# Designing a minibinder against ribonuclease VapC

A tyrosine sits in a helix of ribonuclease VapC from Streptomycetaceae, offering a partner both an aromatic ring to lie against and a hydroxyl group for hydrogen bonding. A 77-residue minibinder designed to cover this site was the starting point for a series of side-chain replacements. All structures and changes in binding described here were predictions of a computational model, not experimental observations.

Target sequence: MIYLLDTNVVSEITTRPKPAPAVVAWARSVPSTGLYLSVITIAEIEAGIAATPDLVRRAVFERALESIRVDYSDRIAAVGEQEALAYLALHRKLKSTGTSIDPPDALIAATALANGWTLVSRNVKHLARTGALLLNPWEYEG

Starting binder sequence: MKMTFEEMFKFMKSEMGIDEKFGRKIYKEIMKFYGDPDSPEAISILRHIFFAIIISKLANGEIDKDDAKELFSFLSS

Modelled complex:
């Protein structure tokens, strides 16, 4: 079973000083080889670092990002042909139902859809409209 | 100086080696949905796709940060 972590889940398990116990317990219950993240998540973290004016905080976030790159080095999902085509199909579906999902979230959901992976997010109600398989680790009951 | 689908695809093909077959698939899907590949909506979706591809190649080490910045700048113009 492969789980694609959205940006907030990655941040919770890697950079939060006091991560939610349910999320930590869930992450420990899954083999590390089954935990993937999107290249879009990497880009979002980089953008957040660039937007951080305090140099001390920026350096902390840069070190955290480097740890993420090392830890997930072979488990960062790219956006290739099948993910791009899934994104087009998803955008068409969302527009036809009047649903608005920001492009980064839609690209991450399209990656999960293209690969048949479970998207791990706190925002499962918002993302349900994508048709992706969903899991909310904040609701994990060991 | 409105950027067209053909200009964006030609740029990505020459700069990133995007496959011609992939370009035809994207074109067909955009035509199904928008009917005009050069509409603002179609160009916006294409831009998001190409941004994601550039991000992927940067993450894979196929291009560096300066290359990615130049590519993003062109696609945003």
């Amino acid at each position: 079973m492969i789980y694609l972590l959205d940006t907030n889940v990655v941040s919770e398990i890697t950079t939060r000083p006091k991560p939610a116990p349910a999320v930590v317990a869930w992450a420990r219950s899954v083999p590390s080889t089954g935990l993937y993240l999107s290249v879009i998540t990497i880009a979002e973290i980089e953008a957040g670092i660039a937007a951080t004016p305090d140099l001390v905080r920026r350096a902390v976030f840069e070190r955290a990002l480097e740890s993420i790159r090392v830890d997930y080095s072979d488990r960062i999902a790219a956006v290739g042909e099948q993910e791009a085509l899934a994104y087009l199909a998803l955008h068409r579906k969302l527009k036809s139902t009047g649903t608005s999902i920001d492009p980064p979230d839609a690209l991450i959901a399209a990656t999960a859809l293209a690969n048949g992976w479970t998207l791990v997010s706190r925002n499962v109600k918002h993302l349900a409209r994508t048709g992706a398989l969903l899991l909310n680790p904040w609701e994990y009951e060991g | 100086m409105k950027m067209t689908f053909e200009e964006m695809f030609k740029f990505m093909k020459s700069e990133m080696g995007i496959d011609e077959k992939f370009g035809r698939k994207i074109y067909k899907e955009i035509m199904k949905f928008y009917g005009d590949p050069d509409s603002p909506e179609a160009i916006s979706i294409l831009r998001h796709i190409f941004f994601a591809i550039i991000i992927s190649k940067l993450a894979n080490g196929e291009i560096d940060k300066d290359d990615a910045k130049e590519l993003f700048s062109f696609l945003s113009s």

The binder's second helix faced the target from Glu81 to Lys95. Its third helix crossed that tyrosine, Tyr87, and continued toward the target's Val79, Val39 and Ala43. Each variant was made from the best design so far, called the parent, and was compared with it.

## The two contact helices

The first variant had arginine in place of Lys25, tryptophan in place of Ile26, lysine in place of Glu29 and arginine in place of Ile53. Lys25 had paired with the target's Glu81 and rested on Leu85, while Ile26 and Glu29 lay against Leu88. Glu29 also formed a salt bridge with the target's Arg92, and Ile53 grazed Val79. The variant came out far behind in the prediction. The model could not place it reliably on the target, so no new contacts could be assigned. Charge repulsion near Arg92 and crowding at Leu88 were both plausible causes.

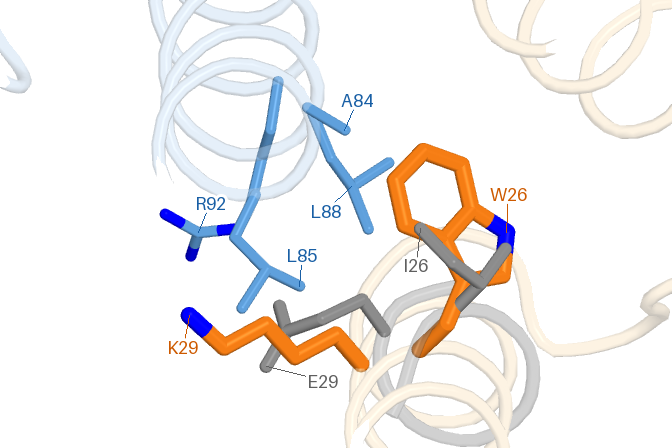
Tryptophan in place of Ile26 and lysine in place of Glu29 near the target's Leu88 and Arg92, with old side chains gray, new ones orange and target residues blue. Dashes in these pictures mark polar contacts in a single prediction; the text goes by what most predictions agree on, which may be fewer bonds.

Another variant combined lysine in place of Phe33, threonine in place of Ile45, valine in place of Ile49 and methionine in place of Ala59. On the target, Phe33 had covered Arg92 and Lys95, Ile45 had met Tyr87, Leu88 and His91, Ile49 had met Ala84, Tyr87 and Leu88, and Ala59 had brushed Val39. This design also fell far behind in the prediction. Lys33 hydrogen-bonded to the target's His91, whose bond to the binder's Tyr34 disappeared, and Met59 reached the target's Val39 and Ile42. Thr45 made only faint contact, and Val49 lost Ala84. Thinner central packing and a positive charge beside two basic residues may have outweighed the gains.

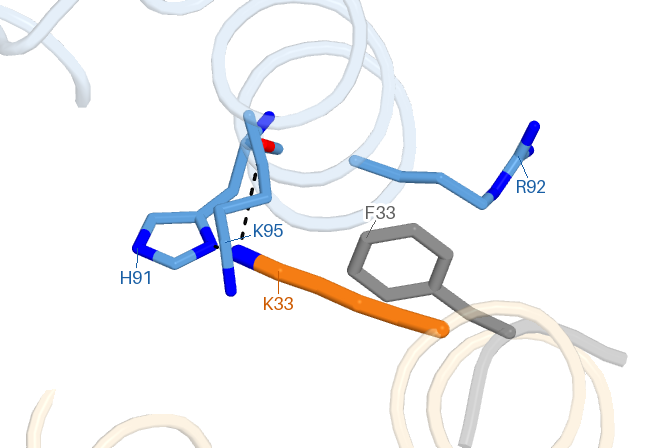
Lysine in place of Phe33, with the target's His91, Arg92 and Lys95.

Methionine was then put in place of Ile55, which lay on the target's Val39 and Ala43. The prediction left it level with the parent, and the starting design was retained. Met55 kept both contacts, while the binder's Phe51 reached Ala43 and its Glu41 paired with Lys95. This nonpolar patch apparently accepted a branched or an unbranched chain equally well.

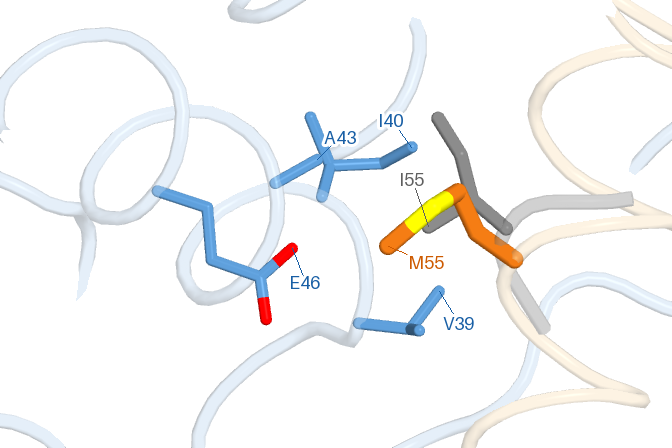
Methionine in place of Ile55, with the target's Val39, Ile40, Ala43 and Glu46.

The next replacement was isoleucine in place of Phe33, whose ring rested on the target's Arg92 and Lys95. It came out ahead in the prediction and became the parent. Ile33 kept both partners and added Leu88, and the binder's Tyr34 now leaned on Lys95. Arginine and lysine have hydrocarbon stems beneath their charged tips, and the compact isoleucine probably fitted among these better than the rigid ring had.

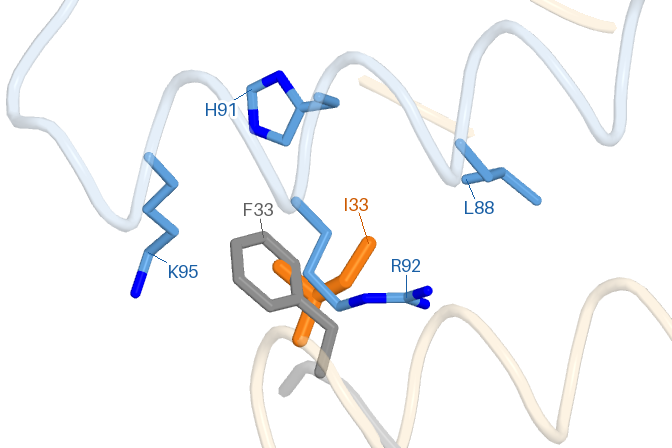
Isoleucine in place of Phe33, with the target's Leu88, His91, Arg92 and Lys95.

## The two ends of the site

Histidine was tried in place of Ala59, which only skimmed the target's Val39. Predicted binding was essentially unchanged, and the replacement was not kept. His59 settled against the target's Val39 and Ile76, but added contact at this rim evidently counted for little.

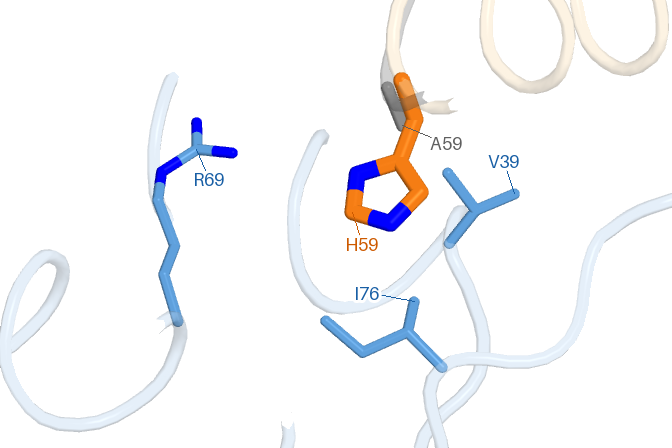
Histidine in place of Ala59, with the target's Val39, Arg69 and Ile76.

In the second helix, valine went in place of Phe22, a neighbor of the target's Glu81 and Ala84. This variant came out behind in the prediction. Val22 touched Glu81 but no longer reached Ala84. An alanine leaves room on the face of a helix, and a large side chain was probably needed to fill it.

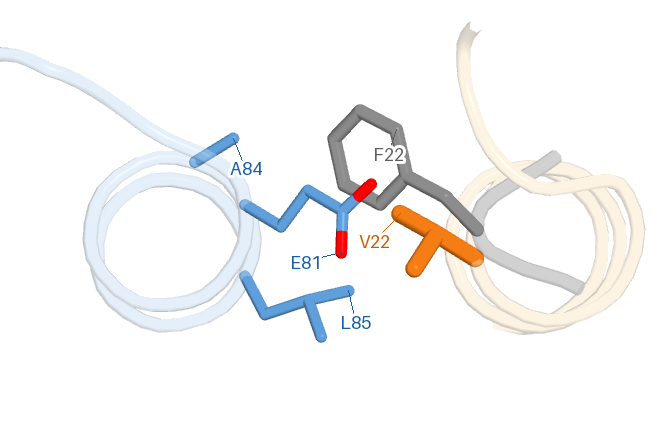
Valine in place of Phe22, with the target's Glu81, Ala84 and Leu85.

Glutamate in place of Tyr34 altered a residue that hydrogen-bonded to the target's His91 and lay against Lys95. The design drew level in the prediction and was set aside. Glu34 formed a salt bridge with Lys95, the binder's Ile30 met Leu88, and its His48 lost a hydrogen bond to Tyr87. One favorable polar interaction seemed to have been traded for another.

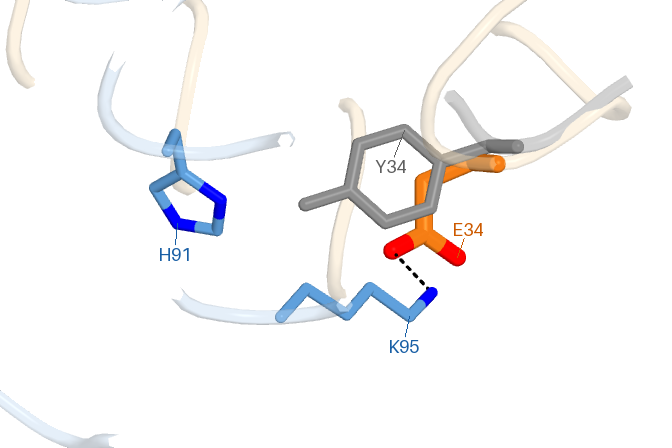
Glutamate in place of Tyr34, with the target's His91 and Lys95.

## The target helix from Glu81 to Lys95

One variant carried glycine in place of Ile45, which in this parent packed against the target's Tyr87 and His91. The prediction put it behind. Gly45 scarcely met Tyr87, and the binder also lost the contact of Tyr34 with Lys95 and the hydrogen bond from His48 to Tyr87. Removing the side chain likely left both target rings uncovered, and glycine may also have loosened the helix.

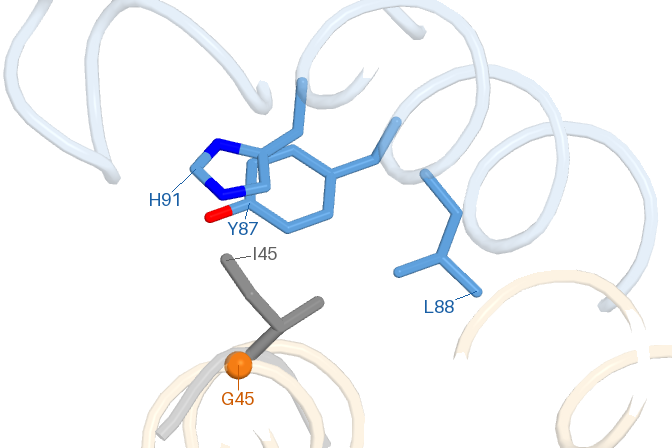
Glycine in place of Ile45, with the target's Tyr87, Leu88 and His91.

Glycine was also tested in place of Lys25, which formed a salt bridge with the target's Glu81 and lay along Leu85. It too came out behind in the prediction. The salt bridge vanished, little contact with Leu85 remained, and the binder's His48 again lost its hydrogen bond. The cost could have reflected the missing charge, the missing hydrocarbon stem or a less stable helix.

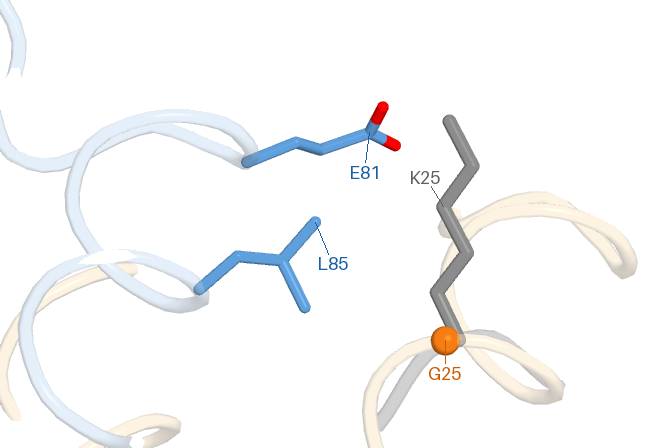
Glycine in place of Lys25, with the target's Glu81 and Leu85.

Four replacements were made together: asparagine in place of Glu29, valine in place of Ile33, asparagine in place of Tyr34 and glycine in place of Ala52. The first three positions had collectively engaged the target's Leu88, His91, Arg92 and Lys95, while Ala52 sat against Val79 and Leu107. The combination landed far behind in the prediction. Asn29 kept Leu88 but lost the salt bridge, Val33 retained only a backbone hydrogen bond to Lys95, and Asn34 and Gly52 hardly engaged the target. New contacts from the binder's Ile30 and Glu41 apparently could not offset shortening four side chains at once.

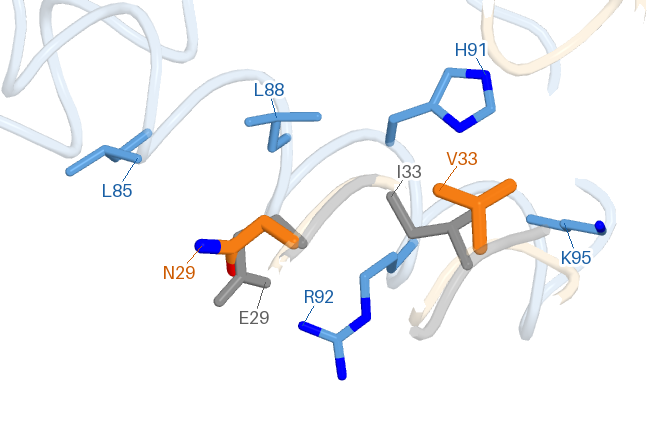
Valine in place of Ile33 and asparagine in place of Glu29, with the target's Leu88, His91, Arg92 and Lys95.

## The third helix and its neighbors

Leucine was put in place of Ile53, which lay just within reach of the target's Val79. The prediction showed no real difference, so isoleucine stayed. Leu53 rested on the target's Gly80, and the binder's His48 lost its bond to Tyr87. Two nonpolar residues of equal size seemed interchangeable at this margin.

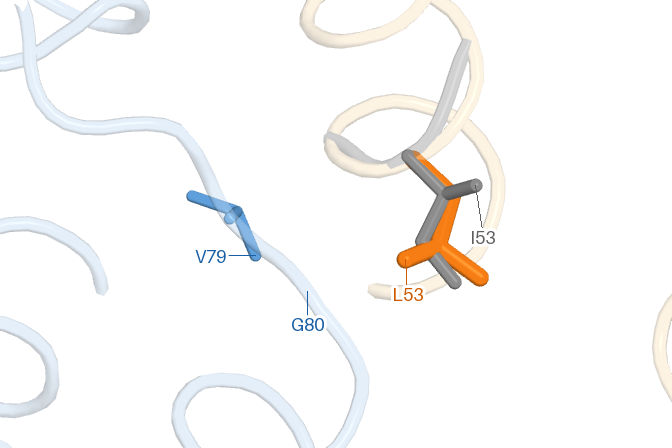
Leucine in place of Ile53, with the target's Val79 and Gly80.

With glycine in place of Ala59, the binder gave up a methyl group that had just brushed the target's Val39. This variant tied with the parent in the prediction and was not adopted. Gly59 made the same marginal contact. Together with the histidine result, this suggested that the position carried little of the interface.

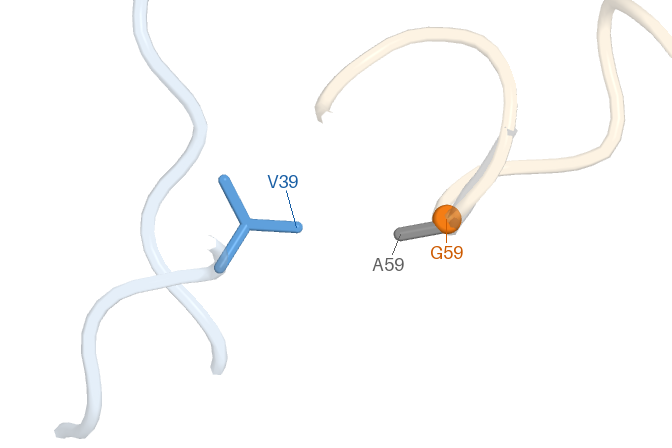
Glycine in place of Ala59, with the target's Val39.

A further variant had lysine in place of Asp19, leucine in place of both Ile45 and Ile49, and histidine in place of Ala59. Asp19, in a loop, had no lasting contact. Ile45 touched the target's Tyr87 and His91, Ile49 touched Tyr87 and Leu88, and Ala59 grazed Val39. The variant came out ahead in the prediction, and all four replacements passed into the new parent.

On the target, Leu45 added Leu88, Leu49 added Ala84, His59 lay on Val39 and Ile76, and Lys19 came lightly against Glu81. The binder's Ser56 gained packing on Val79, while Ile33 left Leu88 and His48 lost its hydrogen bond. Leucine favors helices and branches farther from the backbone than isoleucine, which may have improved the central fit. A positive charge near Glu81 may also have helped. His59 alone had been neutral, and none of the others could be credited individually.

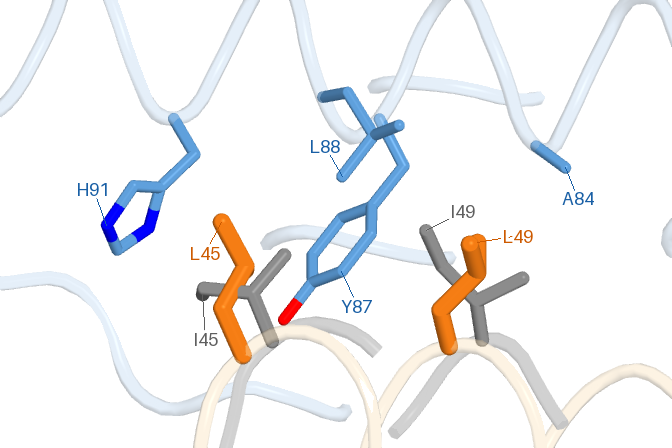
Leucine in place of Ile49 and Ile45, with the target's Ala84, Tyr87, Leu88 and His91.

Asparagine was next tried in place of His48, which lay against the target's Tyr87 and Pro103. The two designs were about even in the prediction, and histidine remained. Asn48 held both contacts, and the binder's Tyr34 gained packing on His91. A small planar amide could evidently stand in for the ring.

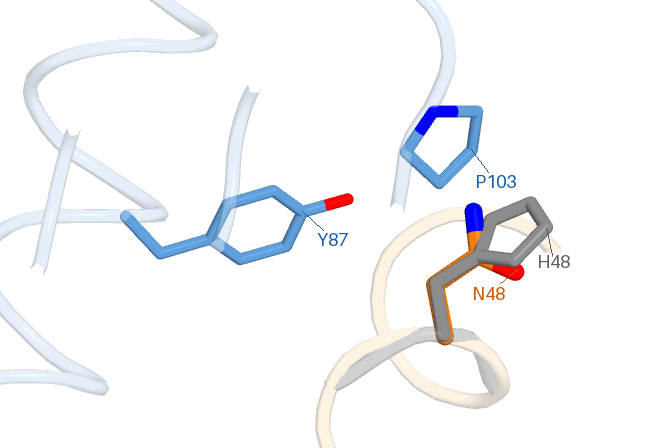
Asparagine in place of His48, with the target's Tyr87 and Pro103.

## Around Leu88 and His91

One design combined leucine in place of Phe22, methionine in place of Ile26, glutamine in place of Glu29 and lysine in place of Leu45. Phe22 had spanned the target's Glu81, Ala84 and Leu85. The other three all met Leu88, with Glu29 also pairing with Arg92 and Leu45 also covering Tyr87 and His91. In the prediction the variant came out far behind. Met26 and Gln29 still touched Leu88, but the salt bridge was gone, Leu22 missed Ala84, and Lys45 kept only His91. Placing a charge in the nonpolar center was a likely contributor, although the losses could not be separated.

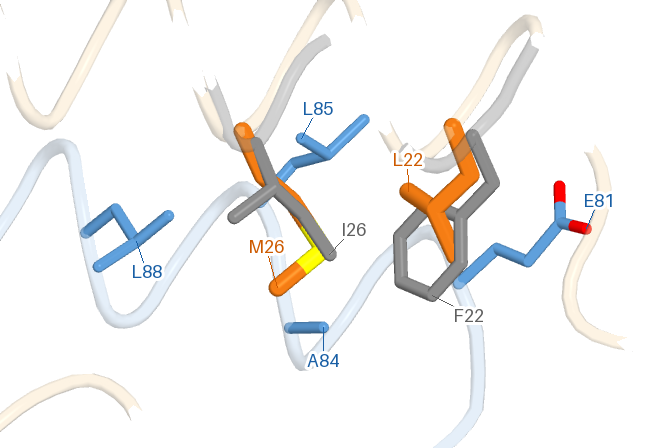
Leucine in place of Phe22 and methionine in place of Ile26, with the target's Glu81, Ala84, Leu85 and Leu88.

Tryptophan was put in place of Tyr34, the hydrogen-bond partner of the target's His91 and a neighbor of Lys95. It finished behind the parent in the prediction. Trp34 stayed on Lys95 but made no bond to His91. The binder's Ile33 lost His91 while gaining a backbone hydrogen bond to Lys95, and Ser56 lost its packing on Val79. Glutamate had given up the His91 bond without penalty, so the likelier problem was extra bulk with no compensating salt bridge.

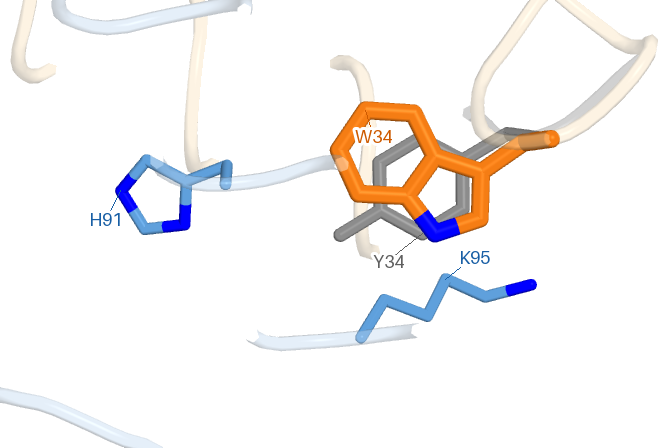
Tryptophan in place of Tyr34, with the target's His91 and Lys95.

Another design had valine in place of Phe22, lysine in place of Glu29, alanine in place of Ile55 and aspartate in place of Asn60. On the target, Phe22 had covered Glu81, Ala84 and Leu85, Glu29 had engaged Leu88 and Arg92, Ile55 had rested on Val39 and Ala43, and Asn60 had skirted Ala78. The prediction placed this variant far behind. Val22 kept only Glu81, Lys29 lay on Leu85 and Leu88 without a salt bridge, and Ala55 and Asp60 made only glancing contact. The binder's Lys25 regained its pairing with Glu81, but Tyr34 lost its bond to His91 and Leu49 lost Leu88. Valine at 22 had already been costly alone, and the reversed charge and shortened residue 55 probably added to the loss.

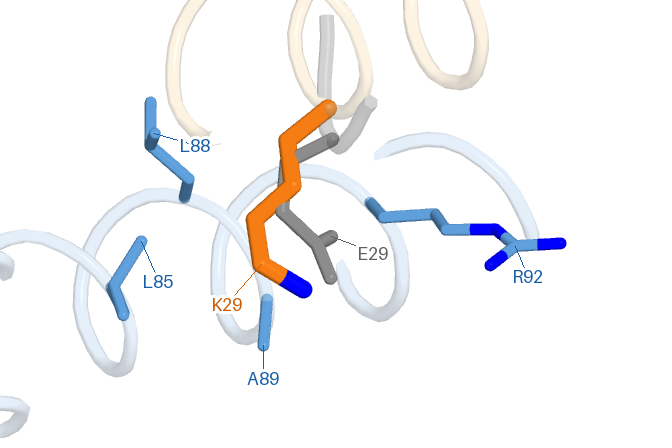
Lysine in place of Glu29, with the target's Leu85, Leu88, Ala89 and Arg92.

## Beside Ala78 and Ala84

Lysine was tested in place of Asn60, at the fringe of the target's Ala78. Predicted binding hardly moved, and the parent was kept. Lys60 stayed just as peripheral, presumably leaving its charge in solvent.

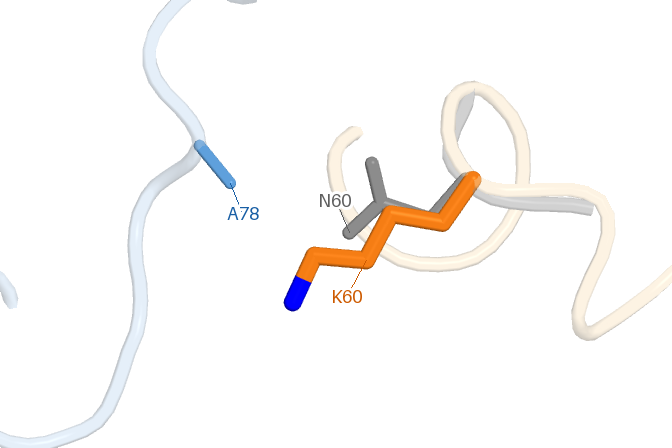
Lysine in place of Asn60, with the target's Ala78.

Valine in place of Leu49 shortened a side chain that touched the target's Ala84, Tyr87 and Leu88. This variant came out level in the prediction and was not carried forward. Val49 held Tyr87 and Leu88 but lost Ala84, and the binder's Ser56 lost its packing on Val79. Reaching Ala84 from this position therefore seemed dispensable, and leucine at 49 was unlikely to explain the earlier gain by itself.

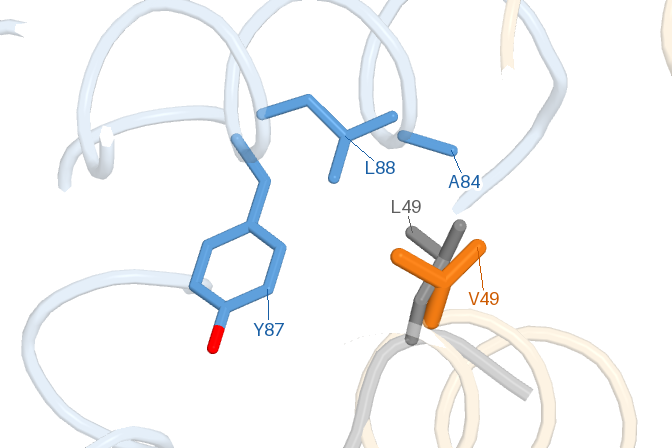
Valine in place of Leu49, with the target's Ala84, Tyr87 and Leu88.

## What the VapC surface favored

The best design differed from the start by Lys19, Ile33, Leu45, Leu49 and His59. It came out far ahead of the starting binder in the prediction, and its interface was modelled with confidence.

Final binder sequence: MKMTFEEMFKFMKSEMGIKEKFGRKIYKEIMKIYGDPDSPEAISLLRHLFFAIIISKLHNGEIDKDDAKELFSFLSS

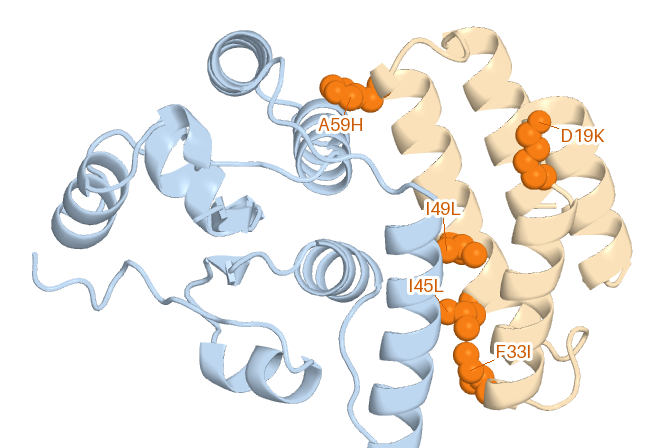
The final complex, with the target pale blue, the binder pale orange and side chains that differ from the start as orange spheres.

The predictions favored nonpolar cover over the target's Tyr87, Leu88 and His91, supplied by the binder's Ile26, Leu45 and Leu49. Position 45 appeared to need a substantial hydrophobic side chain, whereas 49 tolerated valine. A large residue such as Phe22 was preferred over the target's Ala84, and isoleucine was preferred to phenylalanine at 33, against the stems of Arg92 and Lys95. Farther along, the binder's Ala52 and Ser56 fitted against Val79, and isoleucine or methionine at 55 covered Val39 and Ala43.

Among polar residues, the predictions favored keeping the binder's Glu29 opposite Arg92, although every variant that lost it carried other replacements too. Lysine was preferred to glycine at 25, even though the best design kept only its contact with Leu85. Position 34 accepted tyrosine bonded to His91 or glutamate paired with Lys95. Positions 48, 53, 59 and 60 tolerated the single replacements tried, and the hydrogen bond from His48 to Tyr87 was expendable. The predictions argued against glycine at 25 or 45, valine at 22 and tryptophan at 34. With less certainty, they also argued against a polar residue at 45 or a positive charge at 29 or 33, facing the target's basic patch.